# Shaping a minibinder for proteasome assembly chaperone 4

The starting design is a helical minibinder of 70 residues, and modelling finds no reliable way to seat it on its target, proteasome assembly chaperone 4 from Ditrysia.

Starting design: MSAEELLRFLEAAEELLREGGPEAQELLSPENAPVVVSTMIEVIRRNPDASAEELAEEAFRELKRRILGQ

Target sequence: METGKPQVTSSRKDITYKPSAWSVHQFEIWSGELLCKAVALRVDGALLLWVGSGGAPELSEVALGMPGAGRAALATTLVGADGAATALARRLSAALARPVYVCSGLVFDRFTMPLVESGLITEIKSRPECF

Predicted complex (target, then binder):
């Protein structure tokens, strides 16, 4: 019969490291042509995702997705219409299991939205540390 | 706002957080993340003509007020 050893830690060393929780990742989504520019700000505990054309100066839609149990997520519209940014926030929050703010200066239609989402998922898979 | 302006804002805000020492670094704790992100969004929306540096200064001031009580 075998037993494991208890582990004992040493005392009184002050650990003062406060790592930067911010990670900023700029990327573009293409489908034959540029669909959008994106900026992901990862902070500890949340993600801000901004998508826009590069020439659009406004945040016309803002939404927040919150993860639930399993793959469930909820989303709420904070600014603008209950539309593409809200749907994207819900799906990304489910996929990443964290709160996600989506800020958009684009008008997404039903043909462009799936392409943008596919590009986002591809980037998340290739650079997961940025999300 | 353009992607470049957003990046400049985020860089300026990060510099202010880094320069603010241990107190400012507390703003980055996970418990504060929703307030940090929502405050940044609010500041950008309410100041459409502000420069990236002005936005960062306003966001930092507001975060200190909301989270640190300053």
């Amino acid at each position: 019969m075998e037993t494991g050893k208890p582990q004992v830690t040493s005392s009184r060393k002050d650990i003062t490291y406060k790592p930067s929780a911010w990670s900023v990742h700029q990327f573009e989504i293409w489908s034959g042509e540029l669909l959008c520019k994106a900026v992901a700000l990862r902070v500890d505990g949340a993600l801000l995702l901004w998508v826009g054309s590069g020439g659009a100066p406004e945040l016309s839609e803002v939404a927040l997705g919150m993860p639930g149990a399993g793959r469930a997520a909820l989303a709420t519209t904070l600014v603008g219409a209950d539309g593409a940014a809200t749907a994207l926030a819900r799906r990304l929050s489910a996929a990443l299991a964290r709160p996600v703010y989506v800020c958009s200066g684009l008008v997404f239609d039903r043909f462009t939205m799936p392409l943008v989402e596919s590009g986002l998922i591809t980037e998340i898979k290739s650079r997961p540390e940025c999300f | 706002m353009s992607a470049e302006e957003l990046l400049r804002f985020l860089e300026a805000a990060e510099e202010l957080l880094r320069e603010g020492g241990p107190e400012a670094q507390e703003l980055l704790s996970p418990e504060n993340a929703p307030v940090v992100v929502s405050t940044m969004i609010e500041v950008i929306r309410r100041n459409p003509d502000a420069s990236a540096e002005e936005l960062a200064e306003e966001a930092f001031r507001e975060l200190k007020r909301r989270i640190l009580g300053q």

Every structure and every effect on binding here is a computer's judgment of the interface, and none is measured. Each candidate is built from, and compared with, the best design so far, called the reference. All changes are in the binder.

## V37I+S38E

V37 and S38 are neighbours in binder helix 3, with no contacts that can be trusted. Does V37I+S38E raise predicted binding?

It does, by a wide margin, and this candidate becomes the reference. The binder now has a defined position: I37 rests against target L48 and Y101, while E38 lies against Y101 and hydrogen-bonds to it. A larger hydrophobic side chain beside a longer polar one plausibly anchors helix 3 on these strands, though the gain cannot be divided between them.

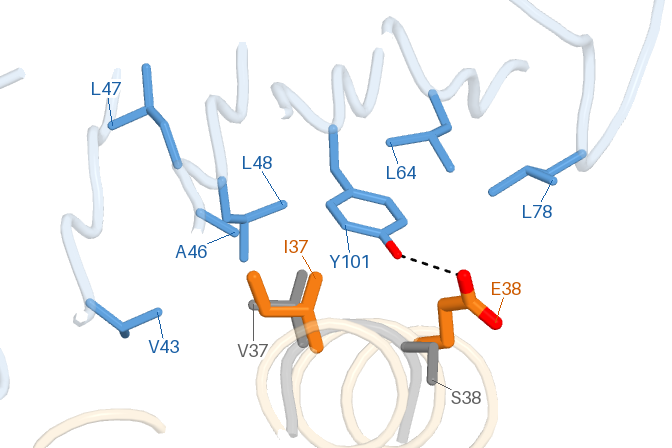
V37I+S38E near target L48 and Y101, with old side chains in gray, new ones in orange and target residues in blue. Throughout, dashed lines are the polar contacts of just the one model drawn; the text goes by what most predictions agree on, which may be fewer bonds.

## A33N

A33, in binder helix 3, touches G45 in a target loop. Is it true that the A33N candidate and the reference are predicted to bind about equally?

No, the candidate is predicted to bind better, and A33N is carried forward. N33 contacts target V43 and hydrogen-bonds to the backbone of D44, while binder E14 gains a hydrogen bond to target S20. Loops often leave backbone groups available, so the amide probably helps by making a bond that alanine's methyl group cannot.

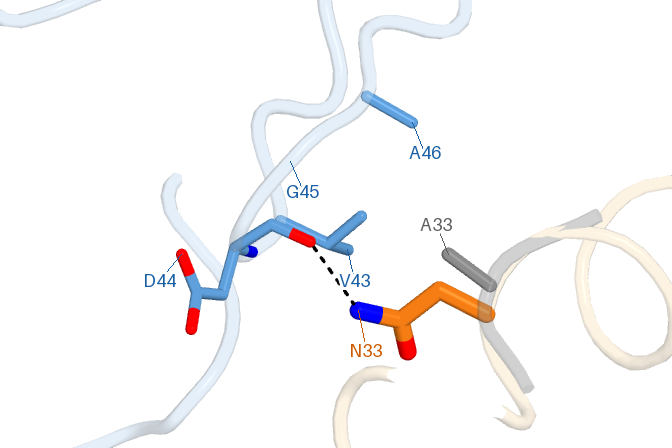
A33N beside target V43, D44, G45 and A46.

## E19R

E19, in binder helix 1, has no consistent contact with the target. Is reversing its charge with E19R good or bad for predicted binding?

Neither, and the reference stands. R19 also finds no lasting partner, which suggests that this position lies outside the working interface.

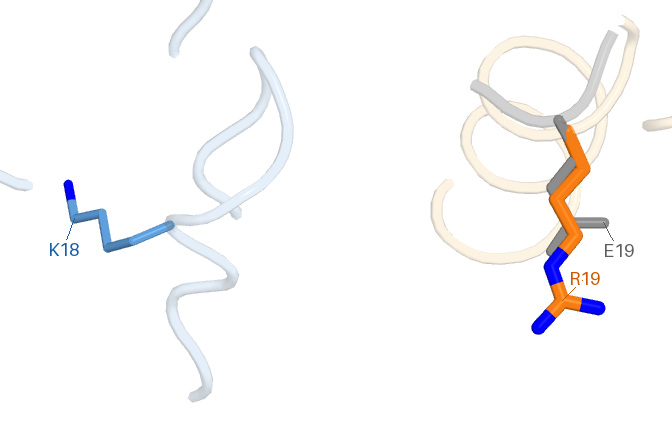
E19R shown with target K18.

## R45W

R45, in binder helix 3, lies against target L59 and V79 and hydrogen-bonds to the L59 backbone. Would R45W impair recognition of the target?

Predicted recognition stays steady, and the change is not kept. W45 retains only the V79 contact, while binder I41 picks up target L48 and Y101. The added packing may offset the loss at L59, or that bond may contribute little.

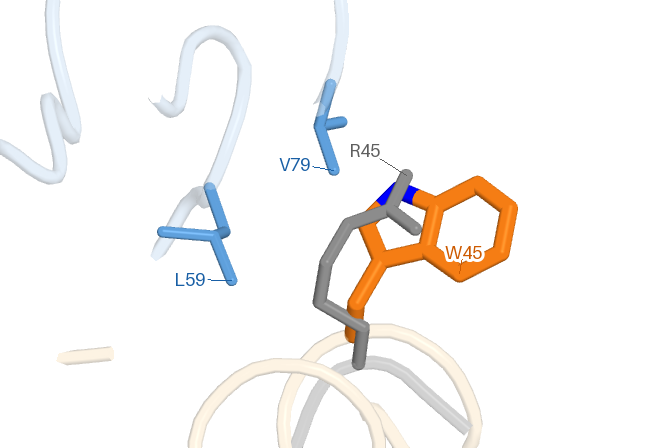
R45W beside target L59 and V79.

## P30Y+I41M

In binder helix 3, P30 touches target D44, and I41 sits against target V62 and C103. Does P30Y+I41M raise binding?

It does not; predicted binding falls sharply, and both changes are dropped. The binder can no longer be placed reliably. Tyrosine may crowd the target loop, or flexible methionine may fit the strands less well than branched isoleucine, but neither change is tested alone.

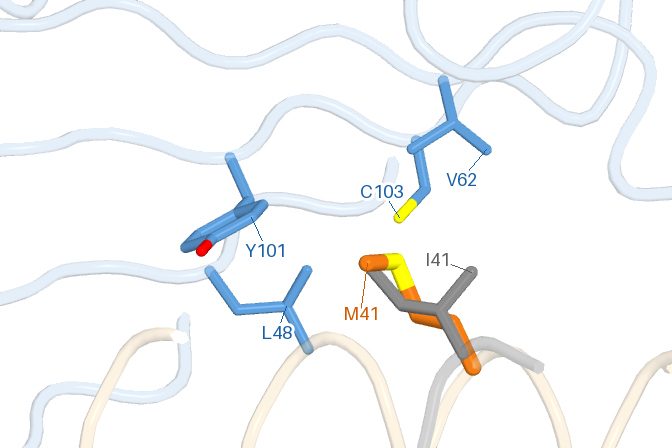
I41M among target L48, V62, Y101 and C103.

## E14M+R18E

In binder helix 1, E14 contacts target S20 and W22 and hydrogen-bonds to S20, while R18 only grazes target K18, P19 and S20. The E14M+R18E candidate and the reference bind about equally: true or false?

False; the candidate is predicted to bind far worse and is set aside. M14 meets target Y17 and W22 without the S20 bond, and E18 just brushes Y17. Binder E11 and V36 gain contacts with target I15 and W22, respectively, but binder L10 loses target L41. Losing the hydrogen bond is a plausible cause, although the charge reversal at position 18 could also contribute.

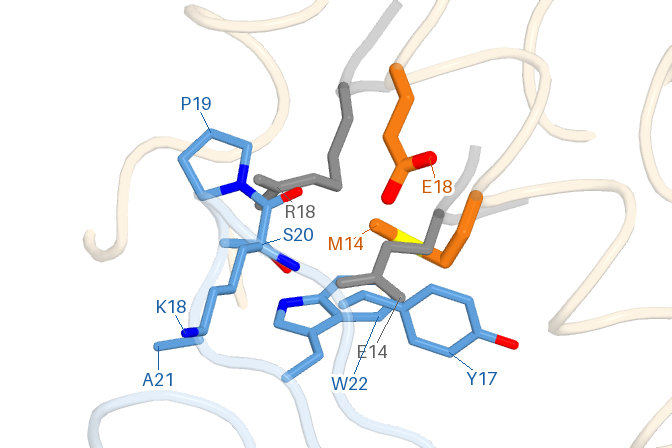
E14M+R18E along the target stretch from Y17 to W22.

## R18M

Binder R18 sits in helix 1 at the fringe of target K18, P19 and S20. Is R18M, on its own, good or bad for binding?

Neither good nor bad in the prediction, so R18 stays. M18 settles against target K18, but this contact at the rim apparently adds little, and the arginine's charge seems dispensable.

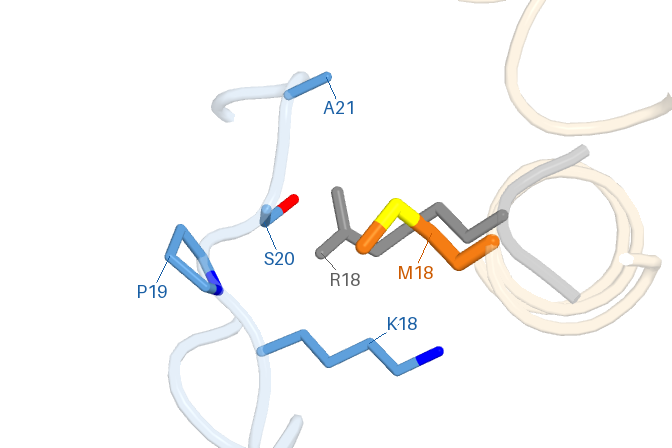
R18M beside target K18, P19, S20 and A21.

## A13F+I41Y

A13, in binder helix 1, touches target W22, and I41, in helix 3, contacts target V62 and C103. Would A13F+I41Y impair recognition?

Yes, predicted recognition is severely impaired, and the reference holds. F13 still touches W22, but Y41 lies against target L59 instead of V62 and C103. Binder E4 trades its salt bridge with target K37 for one with R12, which binder L7 also meets. Binder L10 loses target L41, and E38 loses its bond to target Y101. Such widespread shifts suggest that one or both rings are too bulky for the original fit.

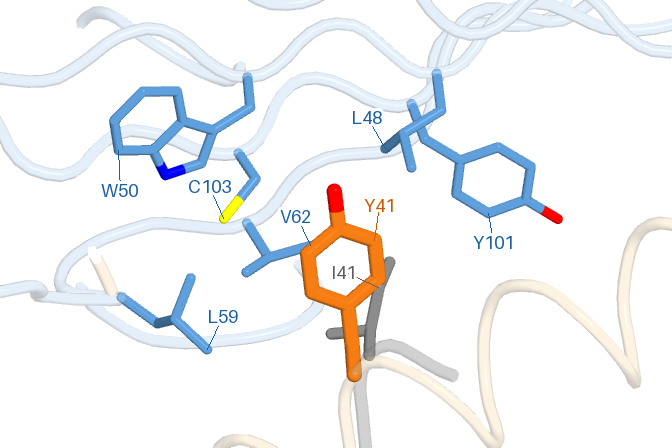
I41Y with target L48, W50, L59, V62, Y101 and C103.

## M1K+E14L

M1, at the binder's tip, shares a backbone hydrogen bond with target P57. E14, in helix 1, bonds to target S20 and touches W22. Does M1K+E14L raise binding?

No, it greatly lowers predicted binding, and neither change is kept. K1 only skims target A56 and P57, while L14 contacts target Y17 and W22. Binder V36 gains target W22 and M40 gains L41, but binder L7 loses target Q26 and V39, and L10 loses L41. Helix 1 seems to slip when these hydrogen bonds go, though either change could be responsible.

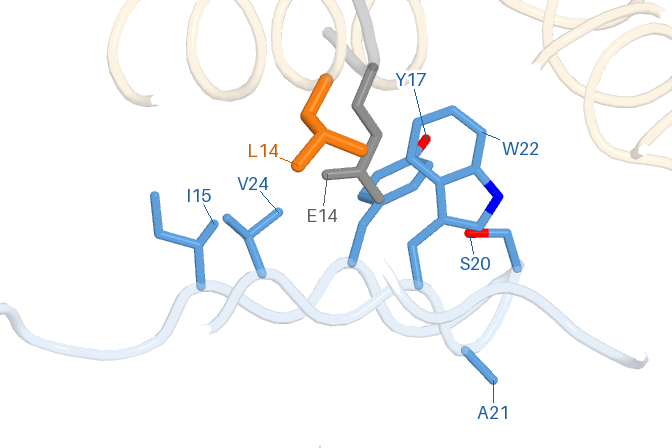
E14L near target Y17, S20, A21 and W22.

## L7F

L7, in binder helix 1, rests on target Q26 and V39. Is it true that the L7F candidate and the reference bind about equally?

True, they are predicted to be about equal, so the reference is unchanged. F7 contacts target V24, H25 and Q26, and binder N33 shifts from target V43 to A46. The ring appears to exchange one patch of packing for another of similar value.

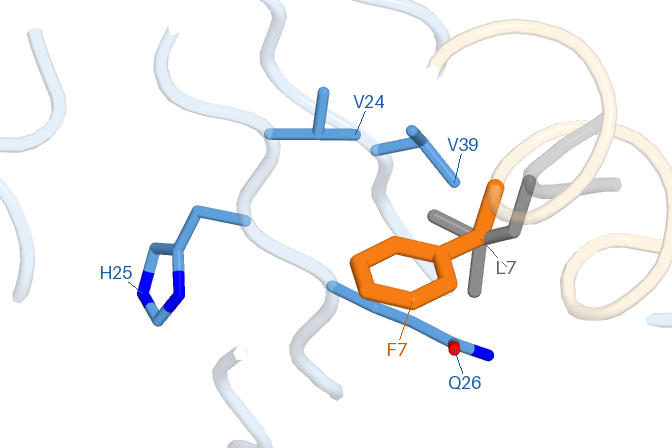
L7F beside target V24, H25, Q26 and V39.

## E14W

E14, in binder helix 1, lies against target S20 and W22, hydrogen-bonding to the serine. Is E14W good or bad for binding?

Bad: predicted binding weakens, and E14 stays. W14 touches target Y17, S20 and W22, but the hydrogen bond is gone and binder L10 loses target L41. The candidates carrying E14M and E14L show the same two losses. This single change supports the inference that glutamate helps position helix 1 in a way hydrophobic bulk does not.

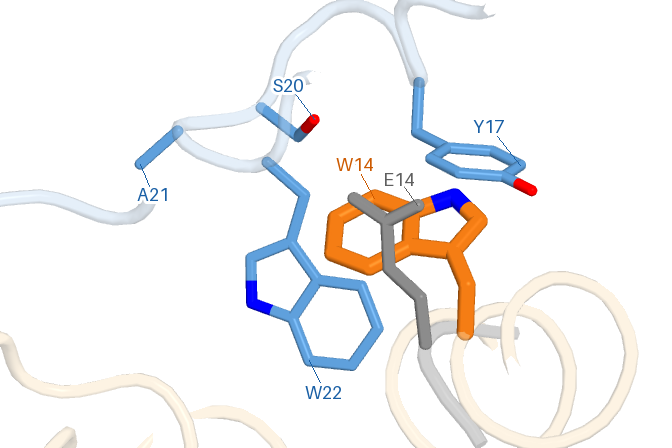
E14W with target Y17, S20, A21 and W22.

## E4Q

E4, early in binder helix 1, forms a salt bridge with target K37. Would removing its charge through E4Q impair recognition?

Modelled recognition is about the same, and the change is not adopted. Q4 has no persistent target contact, so the salt bridge seems to contribute little, as is common for charge pairs exposed to water.

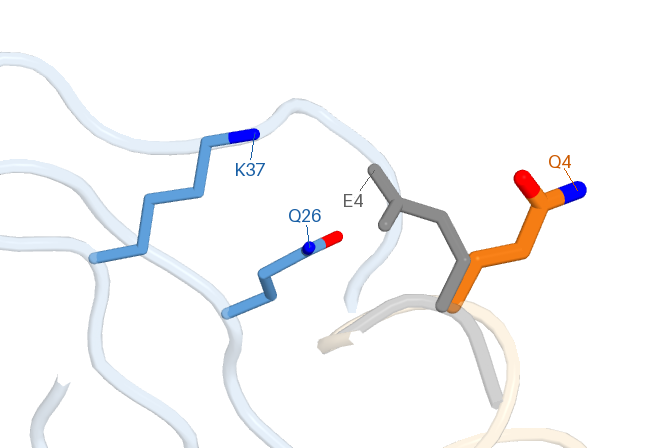
E4Q near target Q26 and K37.

## E4D+E19Y

In binder helix 1, E4 pairs with target K37, while E19 has no regular partner. Does E4D+E19Y raise binding?

It does not; predicted binding is flat, and the reference remains. The shorter D4 loses the salt bridge and only grazes target Q26, and Y19 makes no lasting contact. This agrees with E4Q and E19R: both positions appear tolerant.

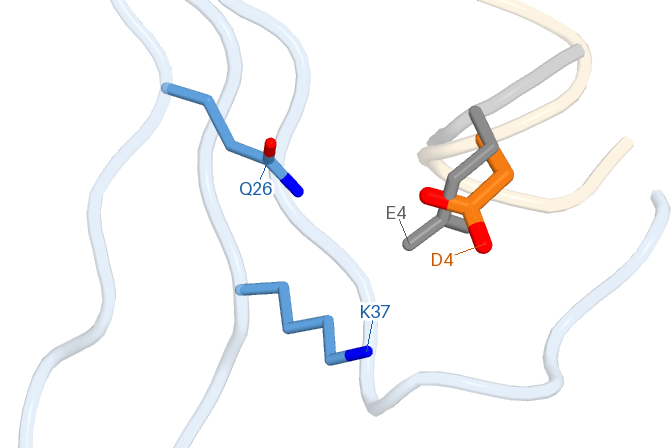
E4D near target Q26 and K37.

## E38D

E38, in binder helix 3, leans on target Y101 and hydrogen-bonds to it. The E38D candidate and the reference bind about equally: true or false?

False; computed binding is far worse, so E38 is retained. D38 hardly reaches Y101 and makes no hydrogen bond to it, although binder L7 gains target V24. Aspartate has the same charge but one methylene less, so reach is probably what matters here.

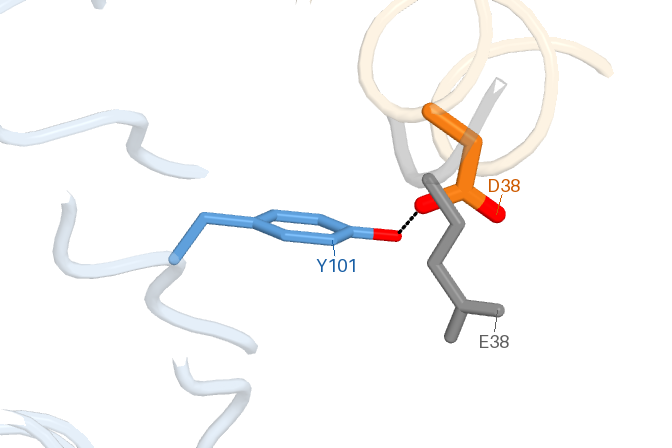
E38D beside target Y101.

## L10E+E14K

In binder helix 1, L10 sits against target V24 and L41, and E14 engages target S20 and W22. Is L10E+E14K good or bad for binding?

Very bad in the prediction, and the pair is discarded. No dependable placement of the binder remains. E10 would put a charge against hydrophobic side chains, and K14 cannot accept a hydrogen bond as glutamate can; either or both may explain the loss.

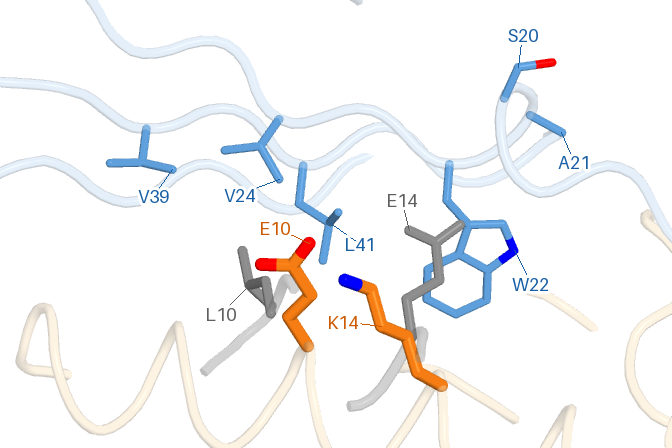
L10E+E14K with target S20, W22, V24 and L41.

## I37G

I37, in binder helix 3, nestles against target L48 and Y101. Would I37G impair recognition?

Yes, predicted recognition drops steeply, and I37 stays. The model no longer settles on a position for the binder. Glycine removes the hydrophobic side chain and tends to loosen helices, so the change probably costs packing and may also unsettle neighbouring E38.

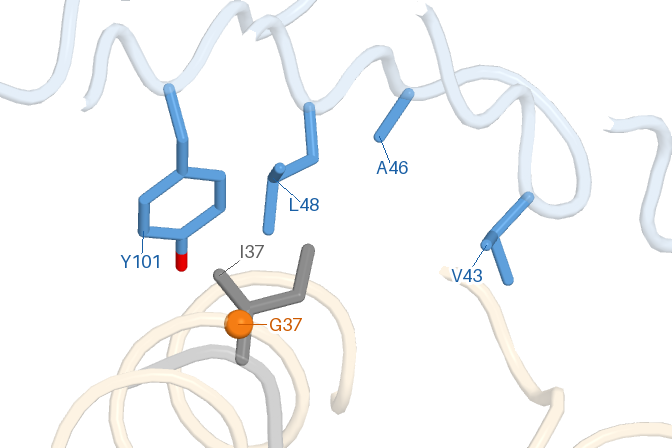
I37G among target V43, A46, L48 and Y101.

## L7Q

L7, in binder helix 1, contacts Q26 and V39 on the target's strands. Does L7Q raise binding?

It does in the prediction, and this candidate becomes the reference. Q7 lies against target V24 and hydrogen-bonds to Q26. Binder A3 gains target Q26, binder E11 gains target V24, and binder N33 moves from target V43 to A46. L7F also reaches V24 and shifts N33 without a benefit, so the amide's bond to Q26 is the likelier explanation.

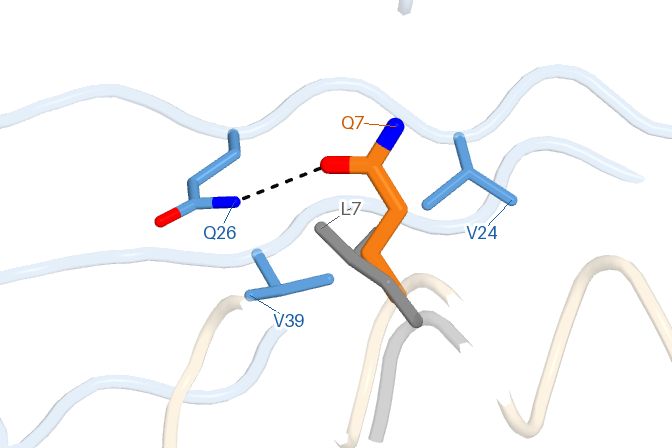
L7Q beside target V24, Q26 and V39.

## The design with L7Q+A33N+V37I+S38E

The best design overall carries L7Q+A33N+V37I+S38E. It is predicted to bind far better than the starting design, and its interface is modelled with confidence.

Final sequence: MSAEELQRFLEAAEELLREGGPEAQELLSPENNPVVIETMIEVIRRNPDASAEELAEEAFRELKRRILGQ

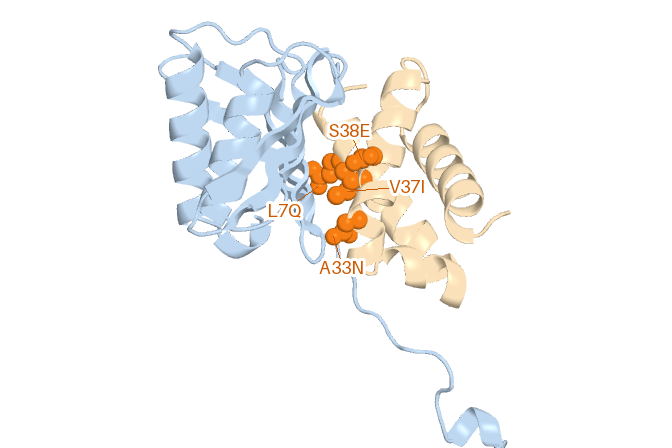
The whole final complex, with the target in pale blue, the binder in pale orange and the side chains that differ from the start as orange spheres.

## What this target wants from a binder

The predictions favor hydrophobic packing on the target's strands, flanked by well-placed hydrogen bonds. In binder helix 3, that means isoleucine at 37 against target L48 and Y101, a glutamate at 38 long enough to bond to Y101, and asparagine at 33 for the backbone of target D44. In helix 1, they favor glutamine at 7 for target Q26 and glutamate at 14 for target S20.

Binder L10, against target V24 and L41, and binder I41, against target V62 and C103, also seem worth keeping as medium-sized hydrophobic residues, though that evidence comes only from paired changes. Binder positions 4 and 19 tolerate the changes tried, and R18M and R45W make little predicted difference.

The predictions argue against shortening E38, stripping the side chain from I37, or trading E14's hydrogen bond for hydrophobic bulk. Less certainly, they also disfavor a charge at binder position 10 and large rings at 13, 30 or 41.